# Refining a minibinder against YehX

The starting design was a 76-residue minibinder set against a helix and an exposed strand of YehX, the ATP-binding subunit of an osmoprotectant ABC transporter from Pseudomonadota. All structures and binding outcomes described here were computed, not measured.

Target sequence: MLVTHDIDEALRLADHLVLMDGGEVVQQGAPLEMLLRPKNSFVQTFFGRSELGVRLLSLREVGDYLRPDERLAGEGLTITMTLREALSQFVARRCETLPVVDAEGRPCGTLHFADLLRQEMSHEGAS

Starting binder sequence: SEIRIKVSLDDLSEPLRILKEKGFTMELFFDSDSPSALIVVKAKKDSDPVIALVALADANFTLVLNEDGEFVIEDR

Backbone model:
């Protein structure tokens, strides 16, 4: 069984993965695609089946899931923060909605806790 | 060309982050039988290998070239 903490961030940073078993390629592709559409149970087990949800949250960013037409006052999340990090903030603050700021600190939307469970990103290319 | 960098799974994130910041395209090879991953950096310019290796060295990684032509990052 694979130790997963460094692997989660590595999966976020890499452009392409090749998973092998004894030198033979089992599956390859973009990290998110391999997590969402594993070829077989060997691939699922390699990535830790029980941790799949956490890994998916680590690969997705607040900026891709925010609601750009809403504003909320307060200390915000950043658009580059992972959904895993955002989840920690929802839990720590016991809230269901958090403001989001861009790289310059300007308000650019909100993130809702329920949206972390959504399978598709907010309005692809929305600005 | 490409630069092949071997690193333990426990130490994988930081080299990847450094190389990503330099703008490199990277492939990761995992093998279920290995405690290490292989980072393959696609080098498009003659300077790219030096830039990648210097960036890692500047971050205090020790790189040793093995018999297979891979730069192995020693565990810290």
């Amino acid at each position: 069984m694979l130790v997963t903490h460094d692997i989660d961030e590595a999966l976020r940073l890499a452009d392409h993965l090749v998973l092998m078993d004894g030198g033979e390629v089992v599956q390859q592709g973009a990290p998110l695609e391999m997590l969402l559409r594993p070829k077989n149970s060997f691939v699922q087990t390699f990535f830790g089946r029980s941790e799949l949800g956490v890994r998916l949250l680590s690969l997705r960013e607040v900026g891709d899931y925010l609601r750009p037409d809403e504003r909320l006052a307060g200390e915000g999340l950043t658009i580059t923060m992972t959904l895993r990090e955002a989840l920690s903030q929802f839990v720590a603050r016991r809230c269901e909605t958090l403001p989001v700021v861009d790289a310059e600190g300007r308000p650019c939307g909100t993130l809702h806790f329920a949206d972390l469970l959504r399978q598709e990103m907010s309005h692809e290319g929305a600005s | 060309s490409e630069i092949r960098i071997k690193v333990s799974l426990d130490d994988l994130s930081e080299p990847l982050r450094i190389l990503k910041e330099k703008g490199f395209t990277m492939e990761l090879f995992f093998d279920s039988d290995s405690p290490s991953a292989l980072i393959v950096v696609k080098a498009k310019k003659d300077s790219d290998p030096v830039i990648a290796l210097v960036a890692l060295a500047d971050a205090n990684f020790t790189l040793v070239l093995n018999e297979d032509g891979e730069f192995v990052i020693e565990d810290r």

The binder's second strand paired backbone to backbone with the target from D15 to M20. Beside it, the binder's first helix lay against target E9, A10 and L13.

Each trial mutated the template, meaning the best design so far, which was replaced only when a variant ranked higher. Residues belong to the binder unless marked as the target's.

## The paired strand and its neighbors

Trial 1 combined S13->A, R17->K and L28->R. In the helix, S13 had hydrogen-bonded to the backbone of target D6, and R17 had formed a salt bridge with target E9. On the strand, L28 had nestled against target A10, A14 and L17. The variant ranked far lower, with no reliable binding pose. A charge in that nonpolar patch was a plausible cause, though the helix mutations may have contributed.

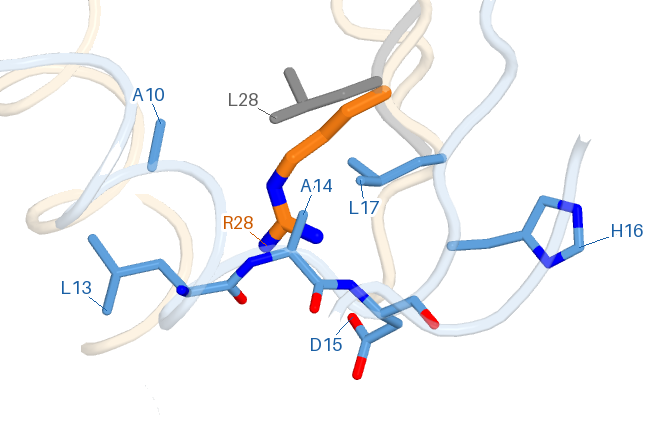
L28->R overlaid on the template's pose, with the old side chain in gray, the new one in orange and target residues, including A10, A14 and L17, in blue. Each close-up shows one of several predicted models, with close polar atoms joined by dashes; the discussion ignores those that don't recur across predictions.

Trial 2 made D11->Q, at a loop residue that grazed target D6, and L16->G, at a helix residue resting on target A10 and L13. The ranking was essentially unchanged. Glycine scarcely reached target L13 and the R17 salt bridge disappeared, but M26 now met target L13, perhaps compensating.

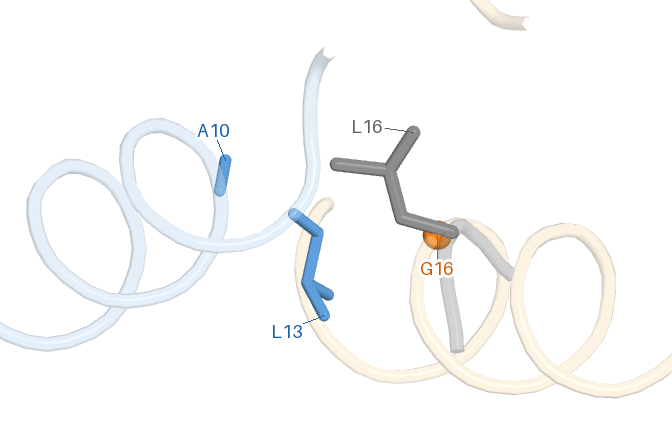
L16->G beside target A10 and L13.

Trial 3 brought together D11->E, E27->V and D31->N. D11 had skimmed target D6, and E27 had leaned on target H16. D31, at the strand's end, had hydrogen-bonded to the backbone of target G22 and G23. The set was predicted to impair binding severely. No dependable pose emerged, leaving the responsible mutation unclear.

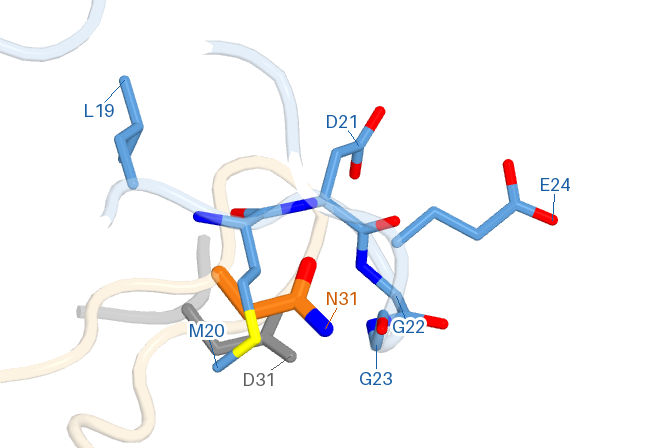
D31->N on the template's pose, near target M20, G22 and G23.

Trial 4 tested two loop mutations, D10->K and S32->V. D10 had brushed target D6, while S32 had hydrogen-bonded to target M20 and D21 and touched target F42. The variant ranked about level with the template. Valine kept the backbone bond to target M20 and lay against target D21 and F42, suggesting that the serine hydroxyl was dispensable.

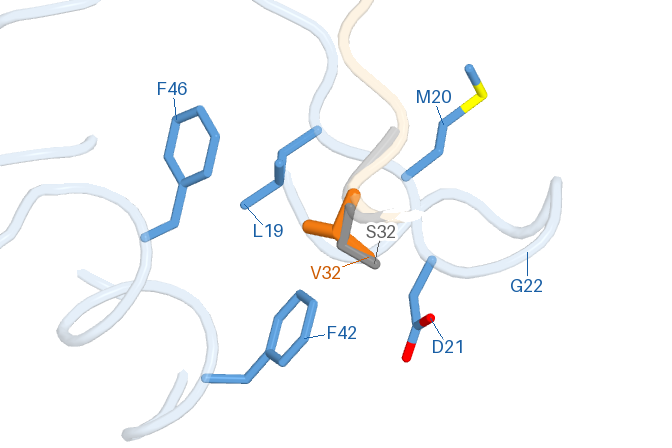
S32->V among target M20, D21 and F42.

Trial 5 paired L28->R with F30->W. L28 had occupied the patch at target A10, A14 and L17, and F30, on the same face of the strand, had contacted target I7 and F46. The pair ranked much lower and could not be placed with confidence. Buried charge, added bulk or both may have disrupted strand pairing.

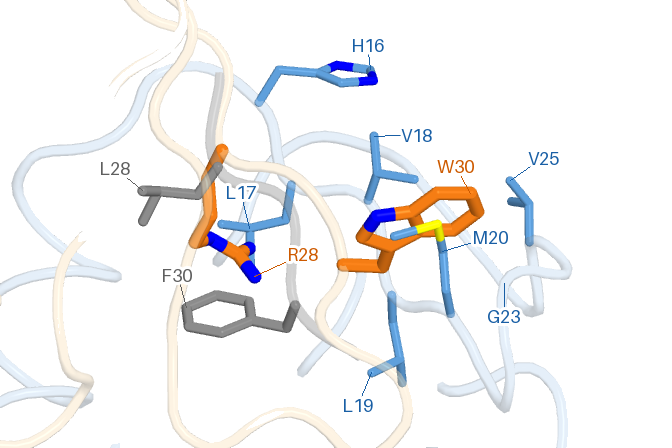
F30->W and L28->R on the template's pose, along target H16 to M20.

Trial 6 introduced L9->A, in a loop just reaching target L2 and D6, and L28->V, over target A10, A14 and L17. Predicted binding hardly moved. Valine retained the backbone bonds and met target A14 and L17, while F30 took over the contact with target A10. A smaller nonpolar residue that suits strands apparently sufficed.

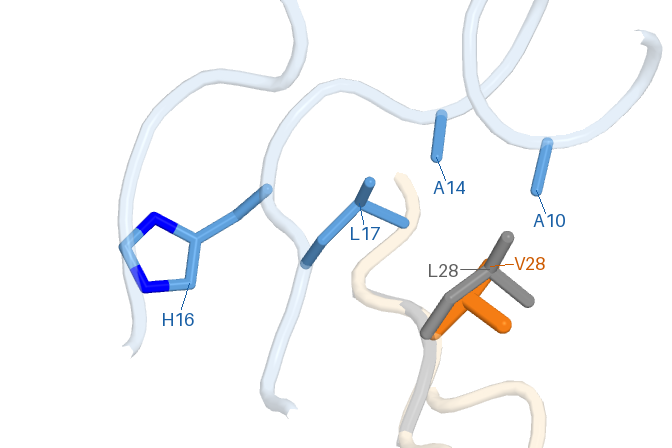
L28->V facing target A10, A14 and L17.

Trial 7 comprised L28->N, F29->V and S32->Y. L28 had sat in its nonpolar patch, F29 against target V18 and M20, and S32 against target F42. The design ranked lower, and its pose was uncertain. Reduced hydrophobic contact along the strand was one possible reason, and crowding by tyrosine another.

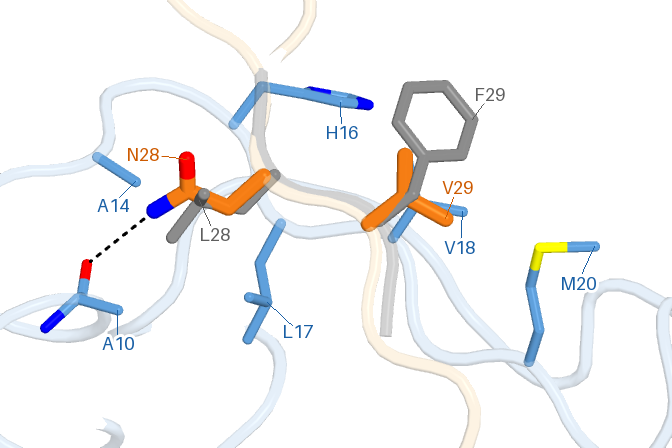
L28->N and F29->V with target A10, A14, L17, V18 and M20.

Trial 8 applied R17->L, L28->N and F30->R, replacing the salt-bridge partner of target E9 and two side chains that covered target I7, A10, A14, L17 and F46. It ranked far below the template, without a trustworthy pose. The polar replacements probably suited that hydrophobic surface poorly, since burial strips polar groups of their water.

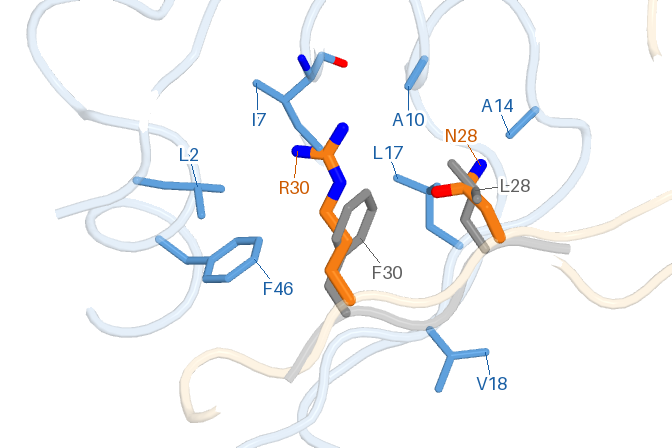
F30->R and L28->N on the template's pose, near target I7, A10, L17 and F46.

## The loops around the helix and strand

Trial 9 made L9->M, D10->Y and L16->W. Both loop residues had lightly touched target D6, while L16 had rested on target A10 and L13. These mutations were predicted to impair binding greatly, and no clear pose was found. Tryptophan may have been too large to fit between the helices.

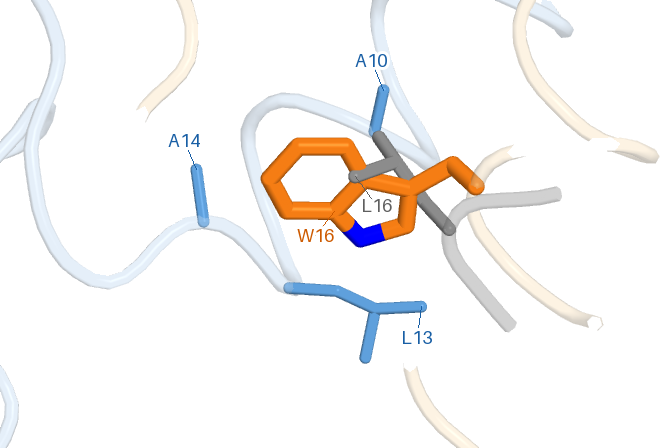
L16->W beside target A10, L13 and A14.

Trial 10 joined L9->D, at the fringe near target L2 and D6, with L28->S, over target A10, A14 and L17. The variant ranked far lower and lacked a reliable pose. Serine probably covered the patch poorly, and aspartate may have repelled target D6.

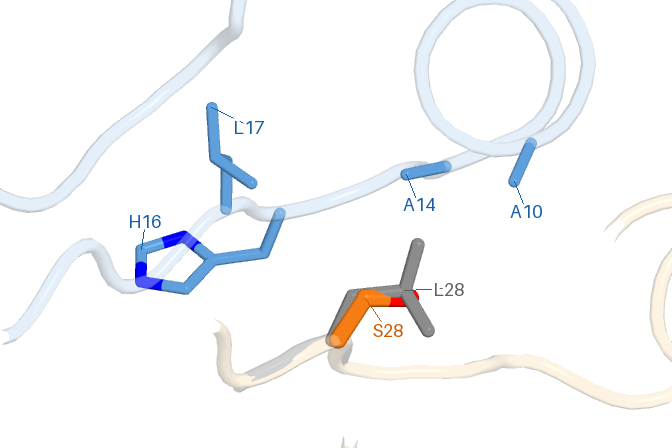
L28->S facing target A10, A14 and L17.

Trial 11 combined D11->Y, L28->F and D33->P. D11 had grazed target D6, L28 had filled the nonpolar patch, and D33 had sat near the like-charged target D21. The ranking fell steeply, with the pose unresolved. An aromatic ring might have fitted badly, or proline might have distorted the loop after the strand.

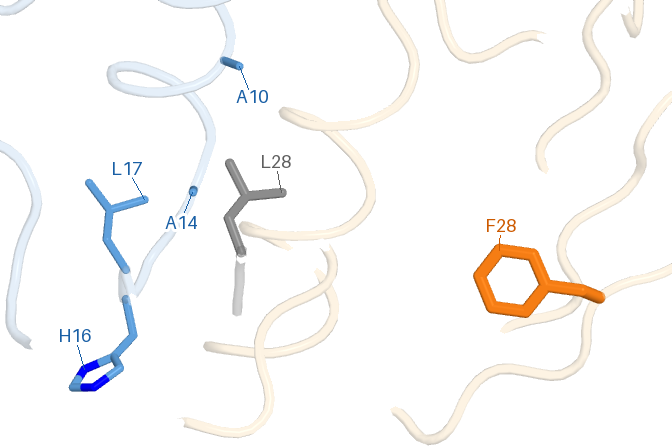
L28->F on the template's pose, near target A10, A14 and L17.

Trial 12 tested D10->I, F24->D and M26->L. D10 and F24 had made glancing contact with target D6 and D15, respectively, and the backbone of M26 had hydrogen-bonded to target D15. The design ranked much lower and had no convincing placement. The contacts did not explain this, though replacing F24 with a charge may have unsettled the binder's fold.

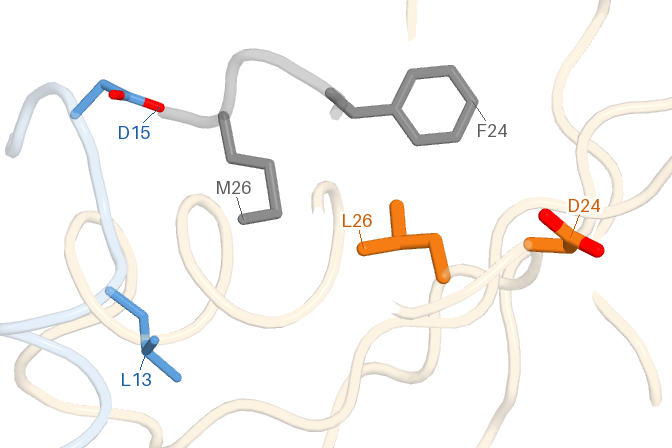
M26->L and F24->D on the template's pose, near target L13 and D15.

## The ends of the strand

Trial 13 made D31->P alone. The aspartate had touched target M20 and hydrogen-bonded to the backbone of target G22 and G23. The mutation was predicted to impair binding and left the pose in doubt. Proline's side chain cannot hydrogen-bond and its ring constrains the backbone, either of which could have loosened this end.

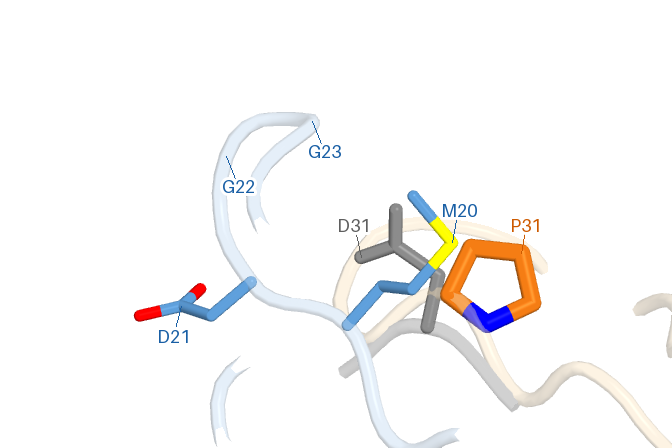
D31->P beside target M20 to G23.

Trial 14 paired F24->I, at the edge of target D15, with E27->Q, against target H16. The pair ranked far lower, with no dependable pose. Such modest contacts offered no clear explanation.

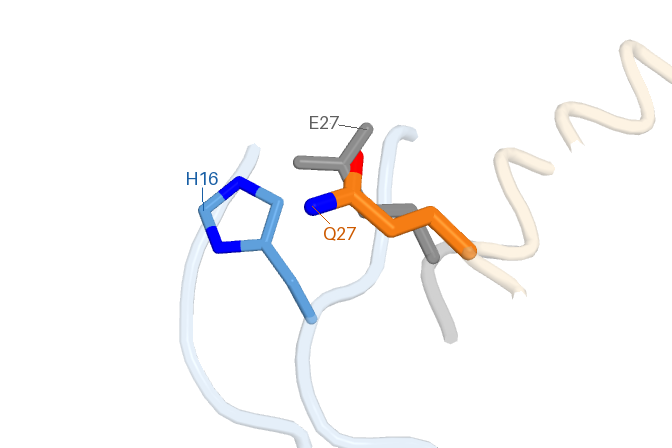
E27->Q on the template's pose, next to target H16.

## The helix face and the loop after the strand

Trial 15 made the single mutation L16->M, where leucine had contacted target A10 and L13. It was predicted to improve binding, and the variant became the template. Methionine kept both contacts and also reached target A14. The backbones of L12 and S13 gained hydrogen bonds to target D6, and F30 met target L17. A flexible, unbranched side chain probably let the helix settle more snugly.

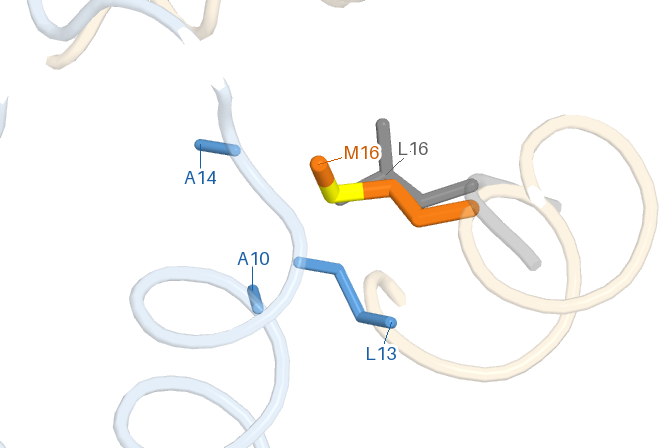
L16->M beside target A10, L13 and A14.

Trial 16 introduced S32->T and D33->K. S32 had engaged target M20, D21 and F42, while D33 had hydrogen-bonded to target G22, close to the negative charge of target D21. The variant ranked higher, and both mutations were carried forward. K33 formed a salt bridge with target D21. T32 lost the hydrogen bond to that residue but kept the other contacts. Turning repulsion into attraction was the likely benefit, although neither mutation was tested alone.

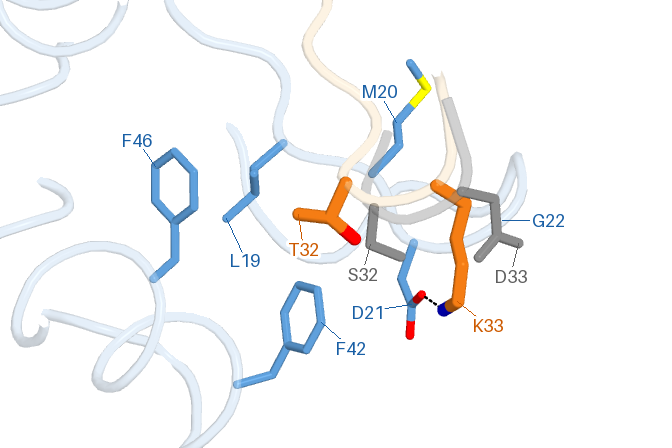
S32->T and D33->K among target M20, D21, G22 and F42.

## The hydrophobic center and its rim

Trial 17 combined L28->F and D31->A. In this template, L28 had touched target A10 and L17, and D31 had hydrogen-bonded to target G22 and G23. The design ranked far lower. Phenylalanine additionally reached target I7, but alanine made neither hydrogen bond, and the backbones of L12 and S13 lost their bonds to target D6. These losses probably outweighed the extra packing.

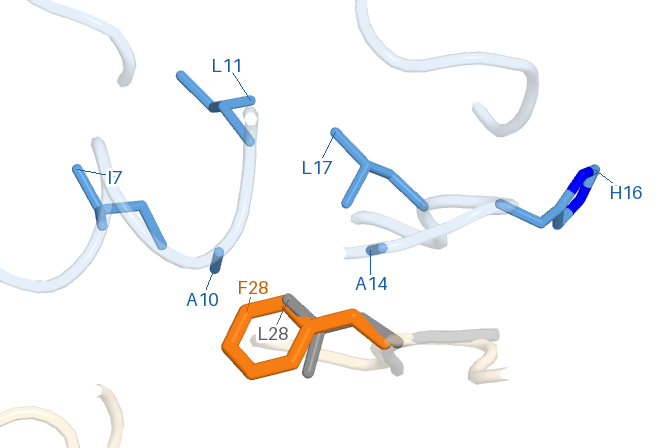
L28->F among target I7, A10, A14 and L17.

Trial 18 made L9->K, E27->H and F30->I. L9 had skimmed target D6 and I7, E27 had leaned on target H16, and F30 had covered target I7, L19 and F46. The set was predicted to improve binding and entered the template. K9 now lay against target I7, H27 stayed on target H16, and I30 met target L17, L19 and F46. Strand-favoring isoleucine may have fitted better while lysine's long chain covered target I7, but the contributions could not be separated.

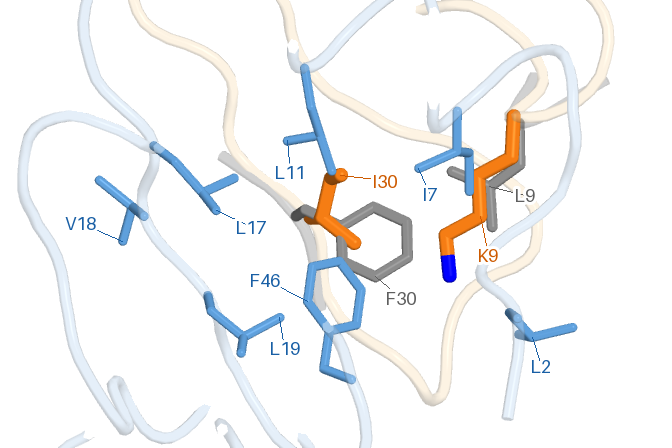
F30->I and L9->K with target I7, L17, L19 and F46.

Trial 19 tested L12->R and K20->G in the helix. L12 had rested on target A10, while K20 had bonded to the backbone of target L13 and formed a salt bridge with target D15. The variant ranked lower. R12 gained a salt bridge with target D6 and touched target I7, but K9 lost that contact and G20 made no lasting one. The new bridge apparently did not repay the losses.

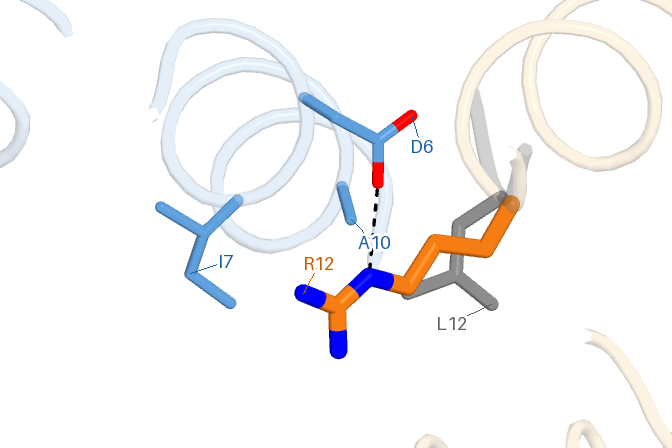
L12->R near target D6, I7 and A10.

## The whole interface

The best design came from trial 18 and ranked far higher than the start. It carried L9->K, L16->M, E27->H, F30->I, S32->T and D33->K, and its interface was predicted with confidence.

Final binder sequence: SEIRIKVSKDDLSEPMRILKEKGFTMHLFIDTKSPSALIVVKAKKDSDPVIALVALADANFTLVLNEDGEFVIEDR

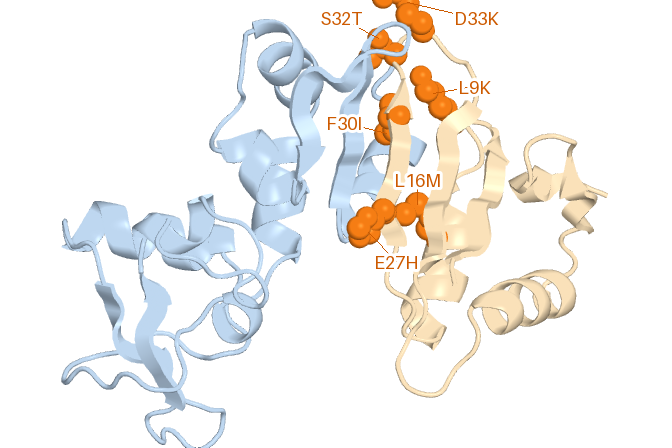
The final complex, with the target in pale blue, the binder in pale orange and side chains that differ from the start as orange spheres.

The predictions favored a binder whose backbone, from positions 26 to 32, paired with target D15 to M20. Medium-sized aliphatic side chains suited the center: leucine or valine at 28, facing target A14 and L17, and isoleucine at 30, facing target L19 and F46. F29 covered target V18 and M20. Further along, the preferred arrangement was aspartate at 31 for the backbone of target G22 and G23, a small residue at 32, and a positive charge at 33 opposite target D21.

On the helix, the predictions favored methionine at 16 against target A10, L13 and A14, the only gain traced to a single mutation. It was flanked by hydrogen bonds from positions 11 to 13 to target D6, and by the salt bridge from K20 to target D15.

The predictions disfavored designs with polar, charged or aromatic residues at 28, tryptophan at 16 or 30, arginine at 30, or replacements for K20, F24 or D31. Apart from D31->P, these mutations always came with others, so each warning remained tentative.